# Side-chain swaps in a minibinder against the toxin RelE

The target is the addiction module toxin RelE from Campylobacterota.

Target sequence: MKWKINYYHNQNNKSPVKEWLETVGHEPKAEIFKIFEMLSTYGVELGLPFVRPIENKLYEVRAKDKSGIYRVLYFAYKEKTFVMLHGFQKKTQTTPRKEIEVALKRMKEVQNG

Starting minibinder: SFEEAKEIYDKYMEWVKKNGVKASSYAFAEFLYEDSPEEERAEYSKILESLSDDELDDFLDLLYDAFDNQ

The two are predicted to dock like this:
């Protein structure tokens, strides 16, 4: 039972999270995509250490390698679809409120669209 | 505790060696979700849930070092 991985797109049909992924180095990007594959395979059963709930419906993908700590915020949408909302390289111990607010705004746009 | 998490890692590495599997993020997911009995998987989840944000990142770093085995 396979879940789909979709990406948030803005009004110009561009995906900020996809564009961010293009800036990420090859190795951490590969690790992030492996976690996306796991989400597709295991769905909502996928848990730590790979993903963690943040608040409400928002979850985070957790990736790390020698270049740094990476996070992708996402939520489970209808029709067995995960929507990737916002990606960033972590600079502090906790996910900054600013990053969460970006993802929440995008989630509302997806839910209302 | 992180010590308990390292025990999970050790069991995973024994599984990797026994099955002739290459270490990877996906292999660890297979170990957890497909080859671990449900009771053991529940214990592993409880242990991982007890870790701090930094300890979880250290655990990922541990898994990554195993994956980067040349």
């Amino acid at each position: 039972m396979k879940w789909k991985i979709n990406y948030y797109h803005n009004q110009n049909n561009k995906s900020p999270v996809k564009e961010w992924l293009e800036t990420v180095g090859h190795e951490p990007k590969a690790e992030i995509f492996k976690i996306f594959e796991m989400l597709s395979t295991y769905g909502v059963e996928l848990g730590l250490p790979f993903v963690r709930p943040i608040e409400n419906k928002l979850y985070e993908v957790r990736a790390k390698d020698k270049s740094g700590i990476y996070r992708v915020l996402y939520f489970a949408y209808k029709e067995k679809t995960f929507v990737m909302l916002h990606g960033f390289q972590k600079k502090t111990q906790t996910t900054p409120r600013k990053e969460i607010e970006v993802a929440l705004k995008r989630m509302k746009e997806v839910q209302n669209g | 505790s992180f010590e308990e998490a390292k025990e999970i890692y050790d069991k995973y590495m024994e599984w990797v060696k026994k099955n002739g599997v290459k270490a990877s993020s996906y292999a660890f997911a297979e170990f957890l979700y497909e080859d671990s009995p449900e009771e053991e998987r529940a214990e592993y989840s409880k242990i991982l849930e007890s870790l701090s944000d930094d300890e979880l990142d250290d655990f990922l770093d541990l898994l990554y070092d195993a994956f980067d085995n040349q």

All structures and binding changes here come from computation on predicted interfaces, not from measurement.

## Y33V

The Y33V swap leaves predicted binding about the same and is not kept. The binder's Tyr33, in helix 2, rests against target Tyr42 and Leu46 and hydrogen-bonds to the Gly47 backbone. Valine touches target Tyr42 and Glu45 without that bond. Other contacts shift, and new packing of binder Ser25 against target Met38 and Phe50 may offset the losses.

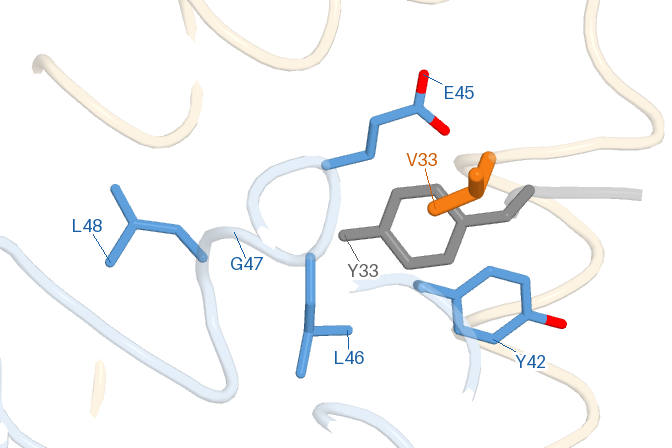
Y33V, with the old side chain in gray, the new one in orange, and target residues including Tyr42, Glu45 and Gly47 in blue. The close-ups each come from a single predicted structure, whose polar contacts are dashed; only those that persist from model to model count as bonds in the text.

## D54N, D57T and D58E

This triple mutant in helix 4 is predicted to bind more weakly than the starting design. Binder Asp57 forms salt bridges with target Arg62, Arg71 and Lys90, whereas threonine only leans on Lys64. Binder position 54 loses its hydrogen bond to target Gln93, and position 58 has no lasting contact either way. Removing charge beside a basic patch is a plausible cause, though no swap is tested alone.

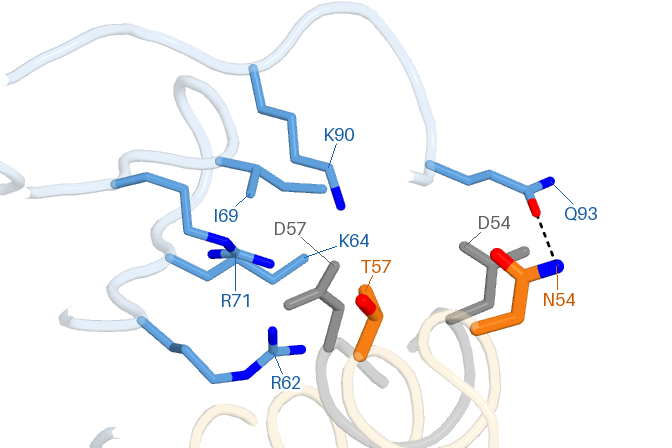
D57T and D54N with target Arg62, Lys64, Arg71, Lys90 and Gln93.

## L60D

L60D outperforms the starting design in silico and becomes the running best. The helix 4 leucine lies against target Pro49 and Arg62, while aspartate forms a salt bridge with Arg62, and binder Leu63 now covers Pro49. A carboxylate probably suits the arginine better than a hydrocarbon does, especially when a neighbor takes over the nonpolar contact.

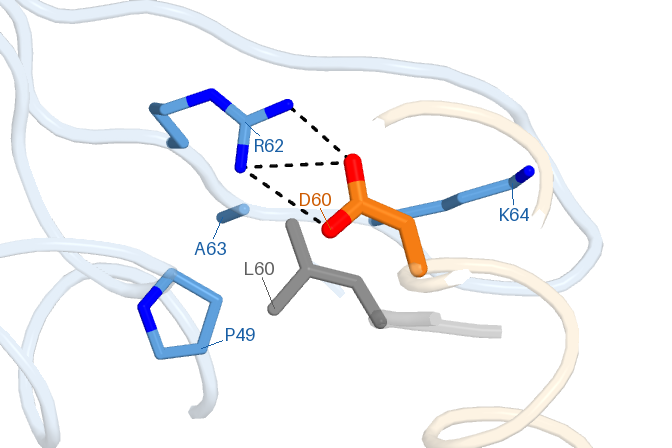
L60D beside target Pro49, Arg62 and Lys64.

## D53E

With D53E, predicted binding is essentially unchanged, and the running best stands. Both acids form a salt bridge from helix 4 to target Arg52, which suggests that this pairing tolerates an extra methylene group.

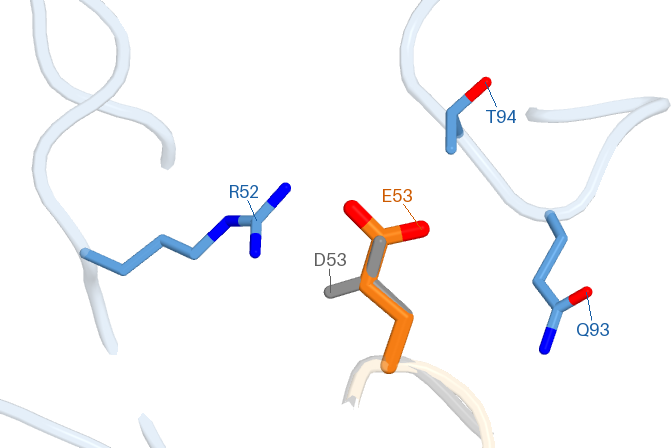
D53E with target Arg52, Gln93 and Thr94.

## Y12F

The Y12F mutant is a better predicted binder, so this swap joins L60D. It removes a hydroxyl from helix 1, where neither ring makes lasting contact with the target. The interface contacts do not explain the gain.

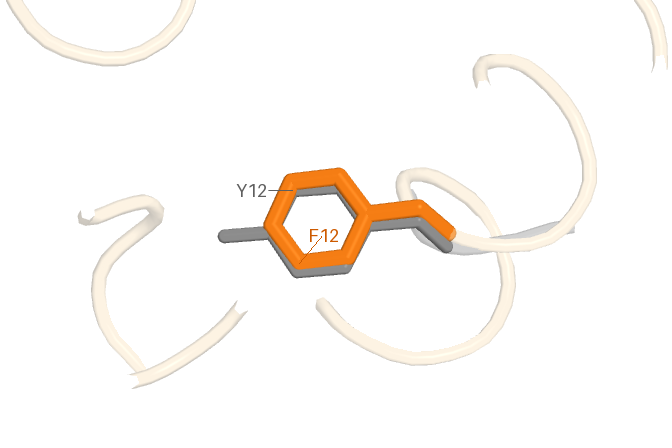
Y12F, with no target residue near enough to draw.

## S25Q

S25Q is predicted to impair binding. Binder Ser25, in helix 2, hydrogen-bonds to target Glu31. Glutamine keeps such a bond, adds another to the Glu31 backbone and reaches target Ile35. The cost of fitting and ordering a longer, flexible side chain may outweigh these additions.

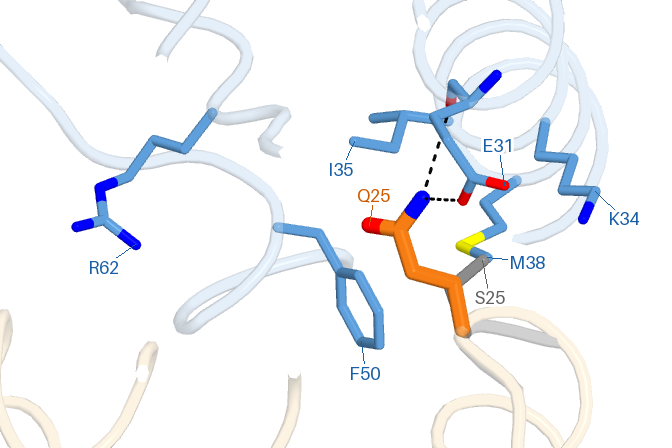
S25Q among target Glu31, Lys34, Ile35 and Met38.

## S25P

The S25P mutant underperforms the running best in silico. Proline gives up the hydrogen bond to target Glu31 and only grazes that residue, Lys34, Met38 and Phe50. Taken with the glutamine result, this suggests that the site prefers a side chain that is both small and able to donate a hydrogen bond.

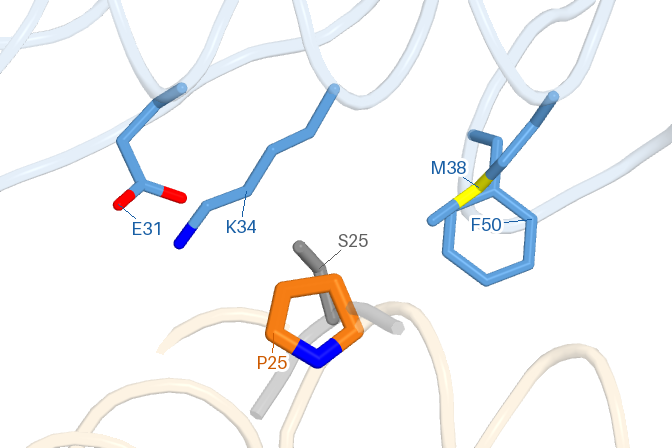
S25P near target Glu31, Lys34, Met38 and Phe50.

## Y33F

Y33F is expected to be a much weaker binder. In the running best, binder Tyr33 hydrogen-bonds to the backbone of target Glu45 and Gly47. Phenylalanine still packs against target Tyr42 and Leu46 and also meets Gly47 and Phe50, but both bonds vanish. A bulky ring without a hydroxyl may shield the polar backbone from water while offering it no partner, a penalty the smaller valine could partly escape.

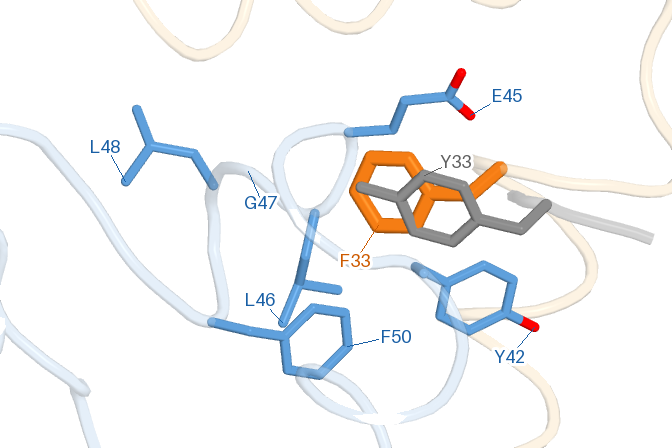
Y33F with target Tyr42, Glu45, Leu46, Gly47 and Phe50.

## S52T

S52T makes no appreciable difference to predicted binding and is not retained. Neither serine nor threonine in this binder loop engages the target consistently.

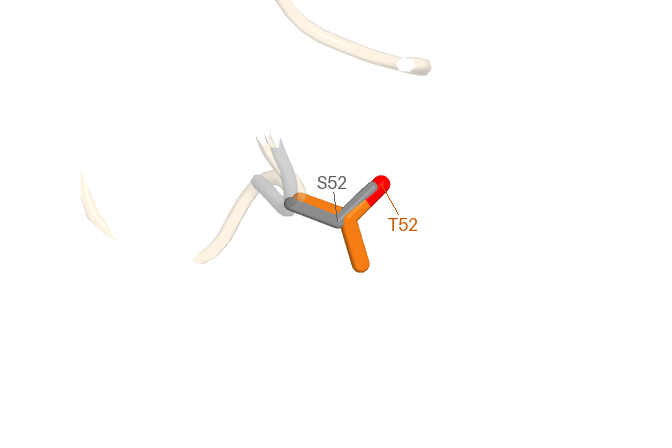
S52T, with no target residue within drawing range.

## L48Y

The L48Y mutant is predicted to bind far more weakly. The binder's Leu48, in helix 3, packs against the target's own Leu48. Tyrosine keeps that contact and reaches target Pro49, while binder Phe59 loses touch with that proline. The larger, more polar side chain may disturb a closely fitted nonpolar patch.

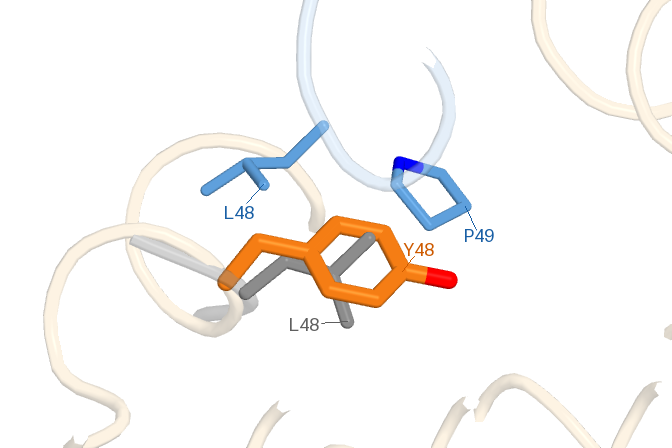
Binder swap L48Y opposite target Leu48 and Pro49.

## E49M, L56Y and L63A

Together, E49M, L56Y and L63A give a far poorer predicted binder. Beforehand, binder Glu49 only brushes target Leu48, binder Leu56 sits against target Leu48 and Arg62, and binder Leu63 covers target Pro49. The mutant cannot be placed reliably on the target, so its contacts are unknown. Enlarging one leucine and shortening the other may spoil the packing, but no single swap can be blamed.

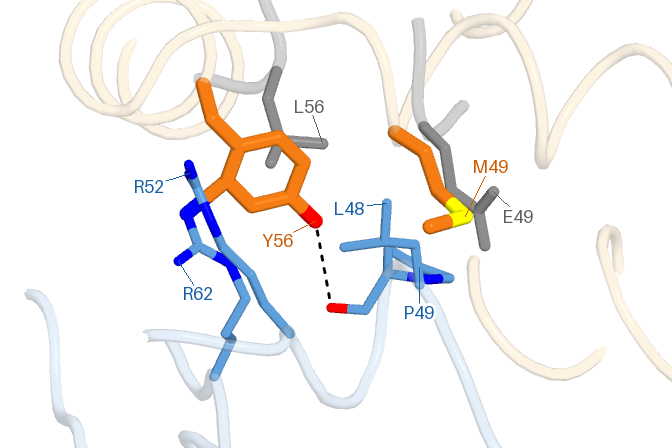
L56Y and E49M with target Leu48, Pro49, Arg52 and Arg62.

## Y33V alongside Y12F and L60D

Made in the current running best, Y33V underperforms in silico. Valine contacts target Tyr42, Glu45 and Leu46 but cannot replace tyrosine's bonds to the loop backbone. Hydrogen bonds from binder Ser25 to target Glu31 and from binder Glu34 to target Tyr42 also disappear. The same swap is neutral in the starting design, perhaps because there the tyrosine has no Glu45 bond to lose and the Ser25 bond survives.

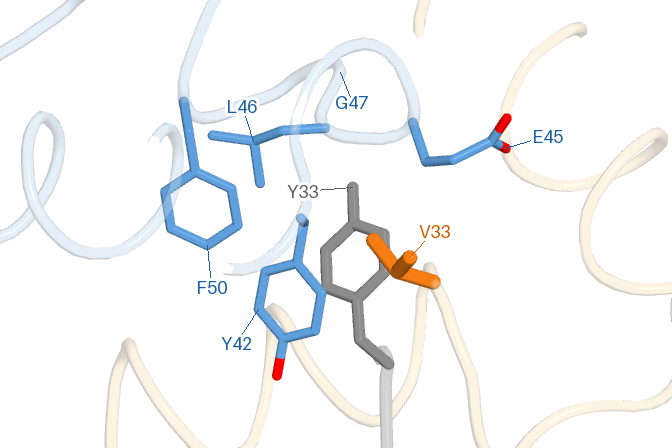
Y33V beside target Tyr42, Glu45, Leu46 and Gly47.

## L48K

L48K is predicted to impair binding severely. Lysine still lies against target Leu48 and even hydrogen-bonds to its backbone, while binder Phe59 again parts from target Pro49. As with tyrosine, the likely problem is a longer, more polar side chain in a spot that fits leucine.

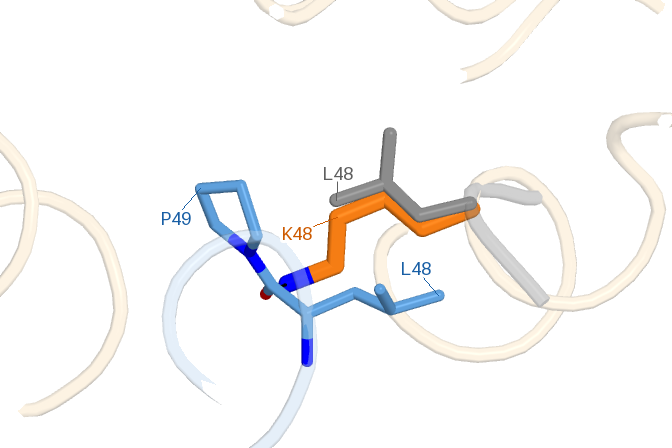
Binder swap L48K next to target Leu48 and Pro49.

## E30Y

The E30Y mutant roughly matches the running best in silico and is set aside. Neither residue at this helix 2 position holds a target contact, and added packing between binder Glu34 and target Tyr42 brings no evident benefit.

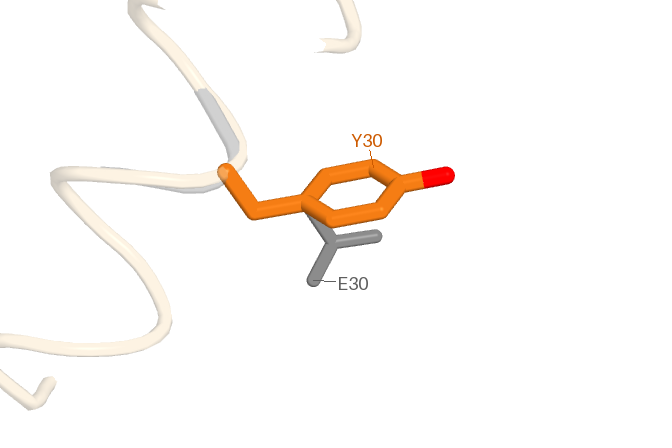
E30Y, with no target residue close enough to show.

## Y26E, P37T and D53E

The mutant combining Y26E, P37T and D53E is predicted to bind more tightly, and all three swaps are carried forward. In helix 2, binder Tyr26 touches target Lys34 and Glu37 and hydrogen-bonds to the latter. Glutamate keeps only the Lys34 contact, where opposite charges may help, although no salt bridge is seen.

Binder loop position 37 has no steady partner on the target before or after, and binder Glu53 preserves the salt bridge to target Arg52. D53E alone is neutral in an earlier background, which hints at the other two swaps, but their contributions cannot be separated.

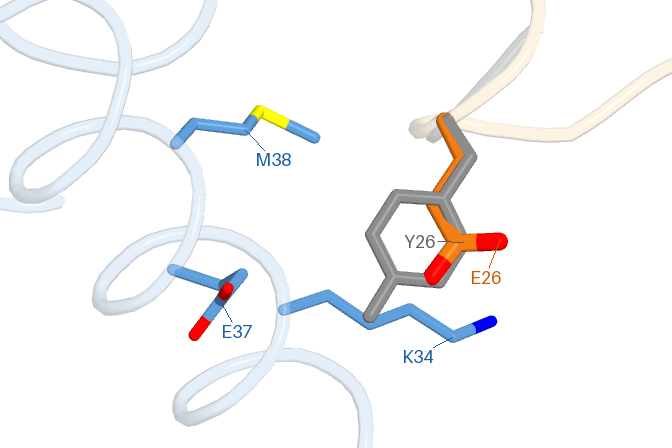
Y26E with target Lys34, Glu37 and Met38.

## S36A

Predicted binding holds level with S36A, which is not adopted. This binder loop position has no persistent target contact in either form. Binder Phe59 loses its contact with target Pro49 here too, so that loss alone probably does not explain the large setbacks it accompanies in earlier mutants.

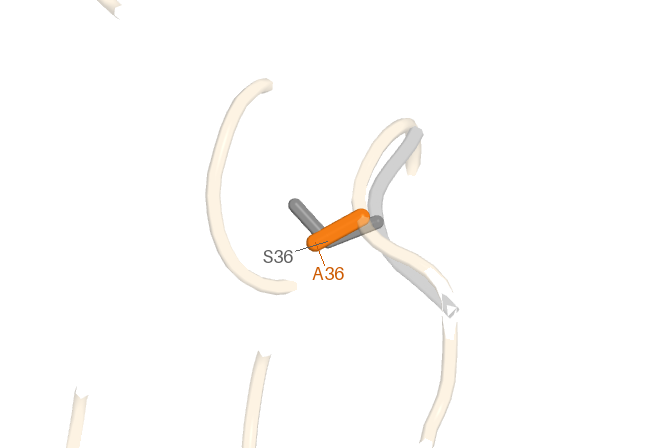
S36A, with no target residue near enough to appear.

## Y9F

Y9F is expected to bind about as well as the running best, which stays in place. The swap removes a hydroxyl from helix 1, and neither ring has a stable contact with the target.

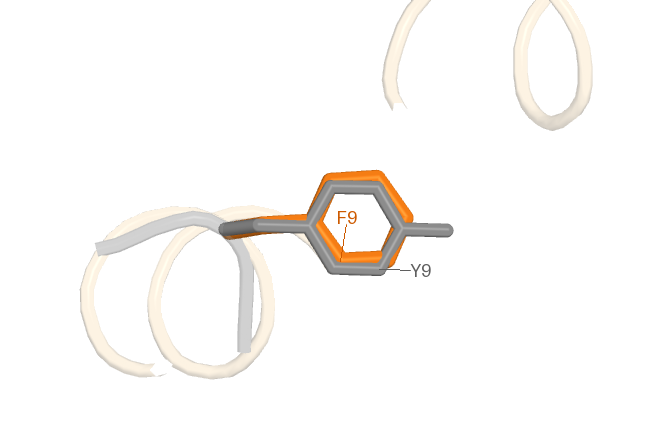
Y9F, with the target too distant to draw.

## F2Y

The F2Y swap is neutral in silico and is left out. Neither side chain at this helix 1 position engages the target steadily, and binder Phe59 separates from target Pro49 without apparent cost.

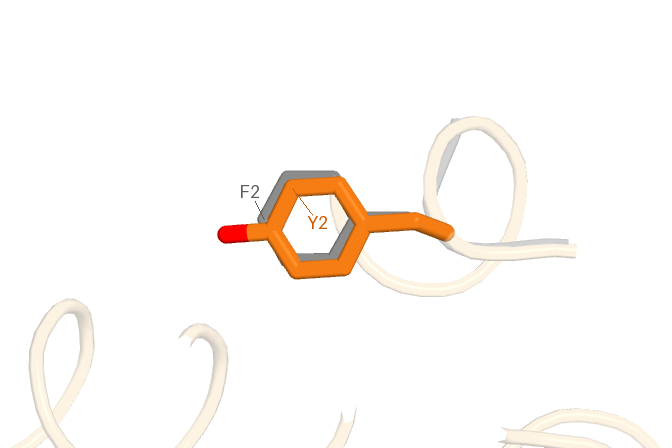
F2Y, with no target residue close enough to include.

## E26Y, Y33F and D61L

Combining E26Y, Y33F and D61L yields a much poorer predicted binder. Binder Tyr26 regains its hydrogen bond to target Glu37, but binder Phe33 lacks the bonds to the target's Glu45 and Gly47 backbone. In helix 4, leucine barely reaches target Lys64, with which Asp61 forms a salt bridge. Binder Tyr64 also shifts from target Glu31 to Lys66. Y33F is very damaging by itself and may explain much of the drop, leaving the cost of D61L uncertain.

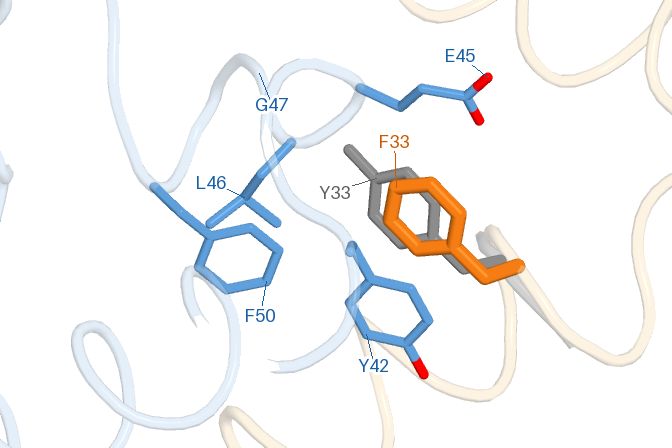
Y33F with target Tyr42, Glu45, Leu46 and Gly47.

## The overall best: Y12F, Y26E, P37T, D53E and L60D

The design carrying these five swaps is predicted to bind far more tightly than the starting one, and its interface is modelled with confidence.

Final sequence: SFEEAKEIYDKFMEWVKKNGVKASSEAFAEFLYEDSTEEERAEYSKILESLSEDELDDFDDLLYDAFDNQ

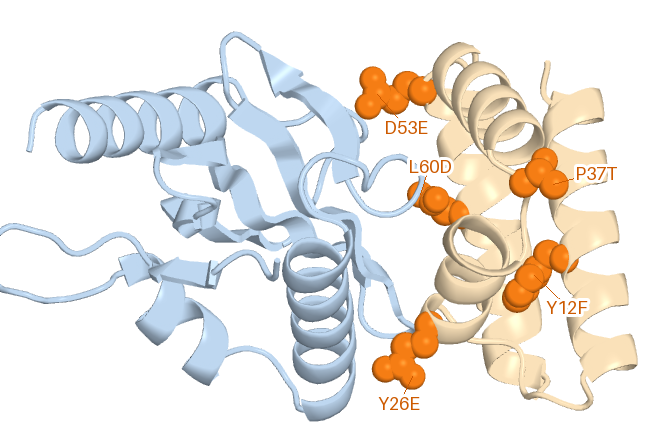
The final complex, with the target in pale blue, the binder in pale orange, and side chains that differ from the start as orange spheres.

## What this target wants from a binder

In binder helix 2, the predictions favor tyrosine at position 33, with its ring against target Tyr42 and Leu46 and its hydroxyl bonded to the Glu45 and Gly47 backbone. They also favor a small hydrogen-bond donor, serine, at position 25 facing target Glu31. Glutamate at position 26 appears compatible with target Lys34, though the evidence comes only from combined swaps.

Around target Leu48, Pro49 and Phe50, the best design presents a nonpolar surface made of binder Phe28, Ala29, Leu48, Leu56, Phe59 and Leu63. Its helix 4 acids at positions 53, 60 and 61 pair with target Arg52, Arg62 and Lys64, respectively. Either acid serves at 53, and aspartate at 60 has the most direct support.

The predictions argue against phenylalanine at binder position 33, and against valine there once the tyrosine makes both backbone bonds. They also disfavor glutamine or proline at 25 and bulky polar or charged residues at 48. Combined swaps suggest caution about neutralizing the helix 4 acids or resizing its Leu56 and Leu63. Extra contacts alone do not ensure better predicted binding; size and polarity appear to need to match the patch of target they face.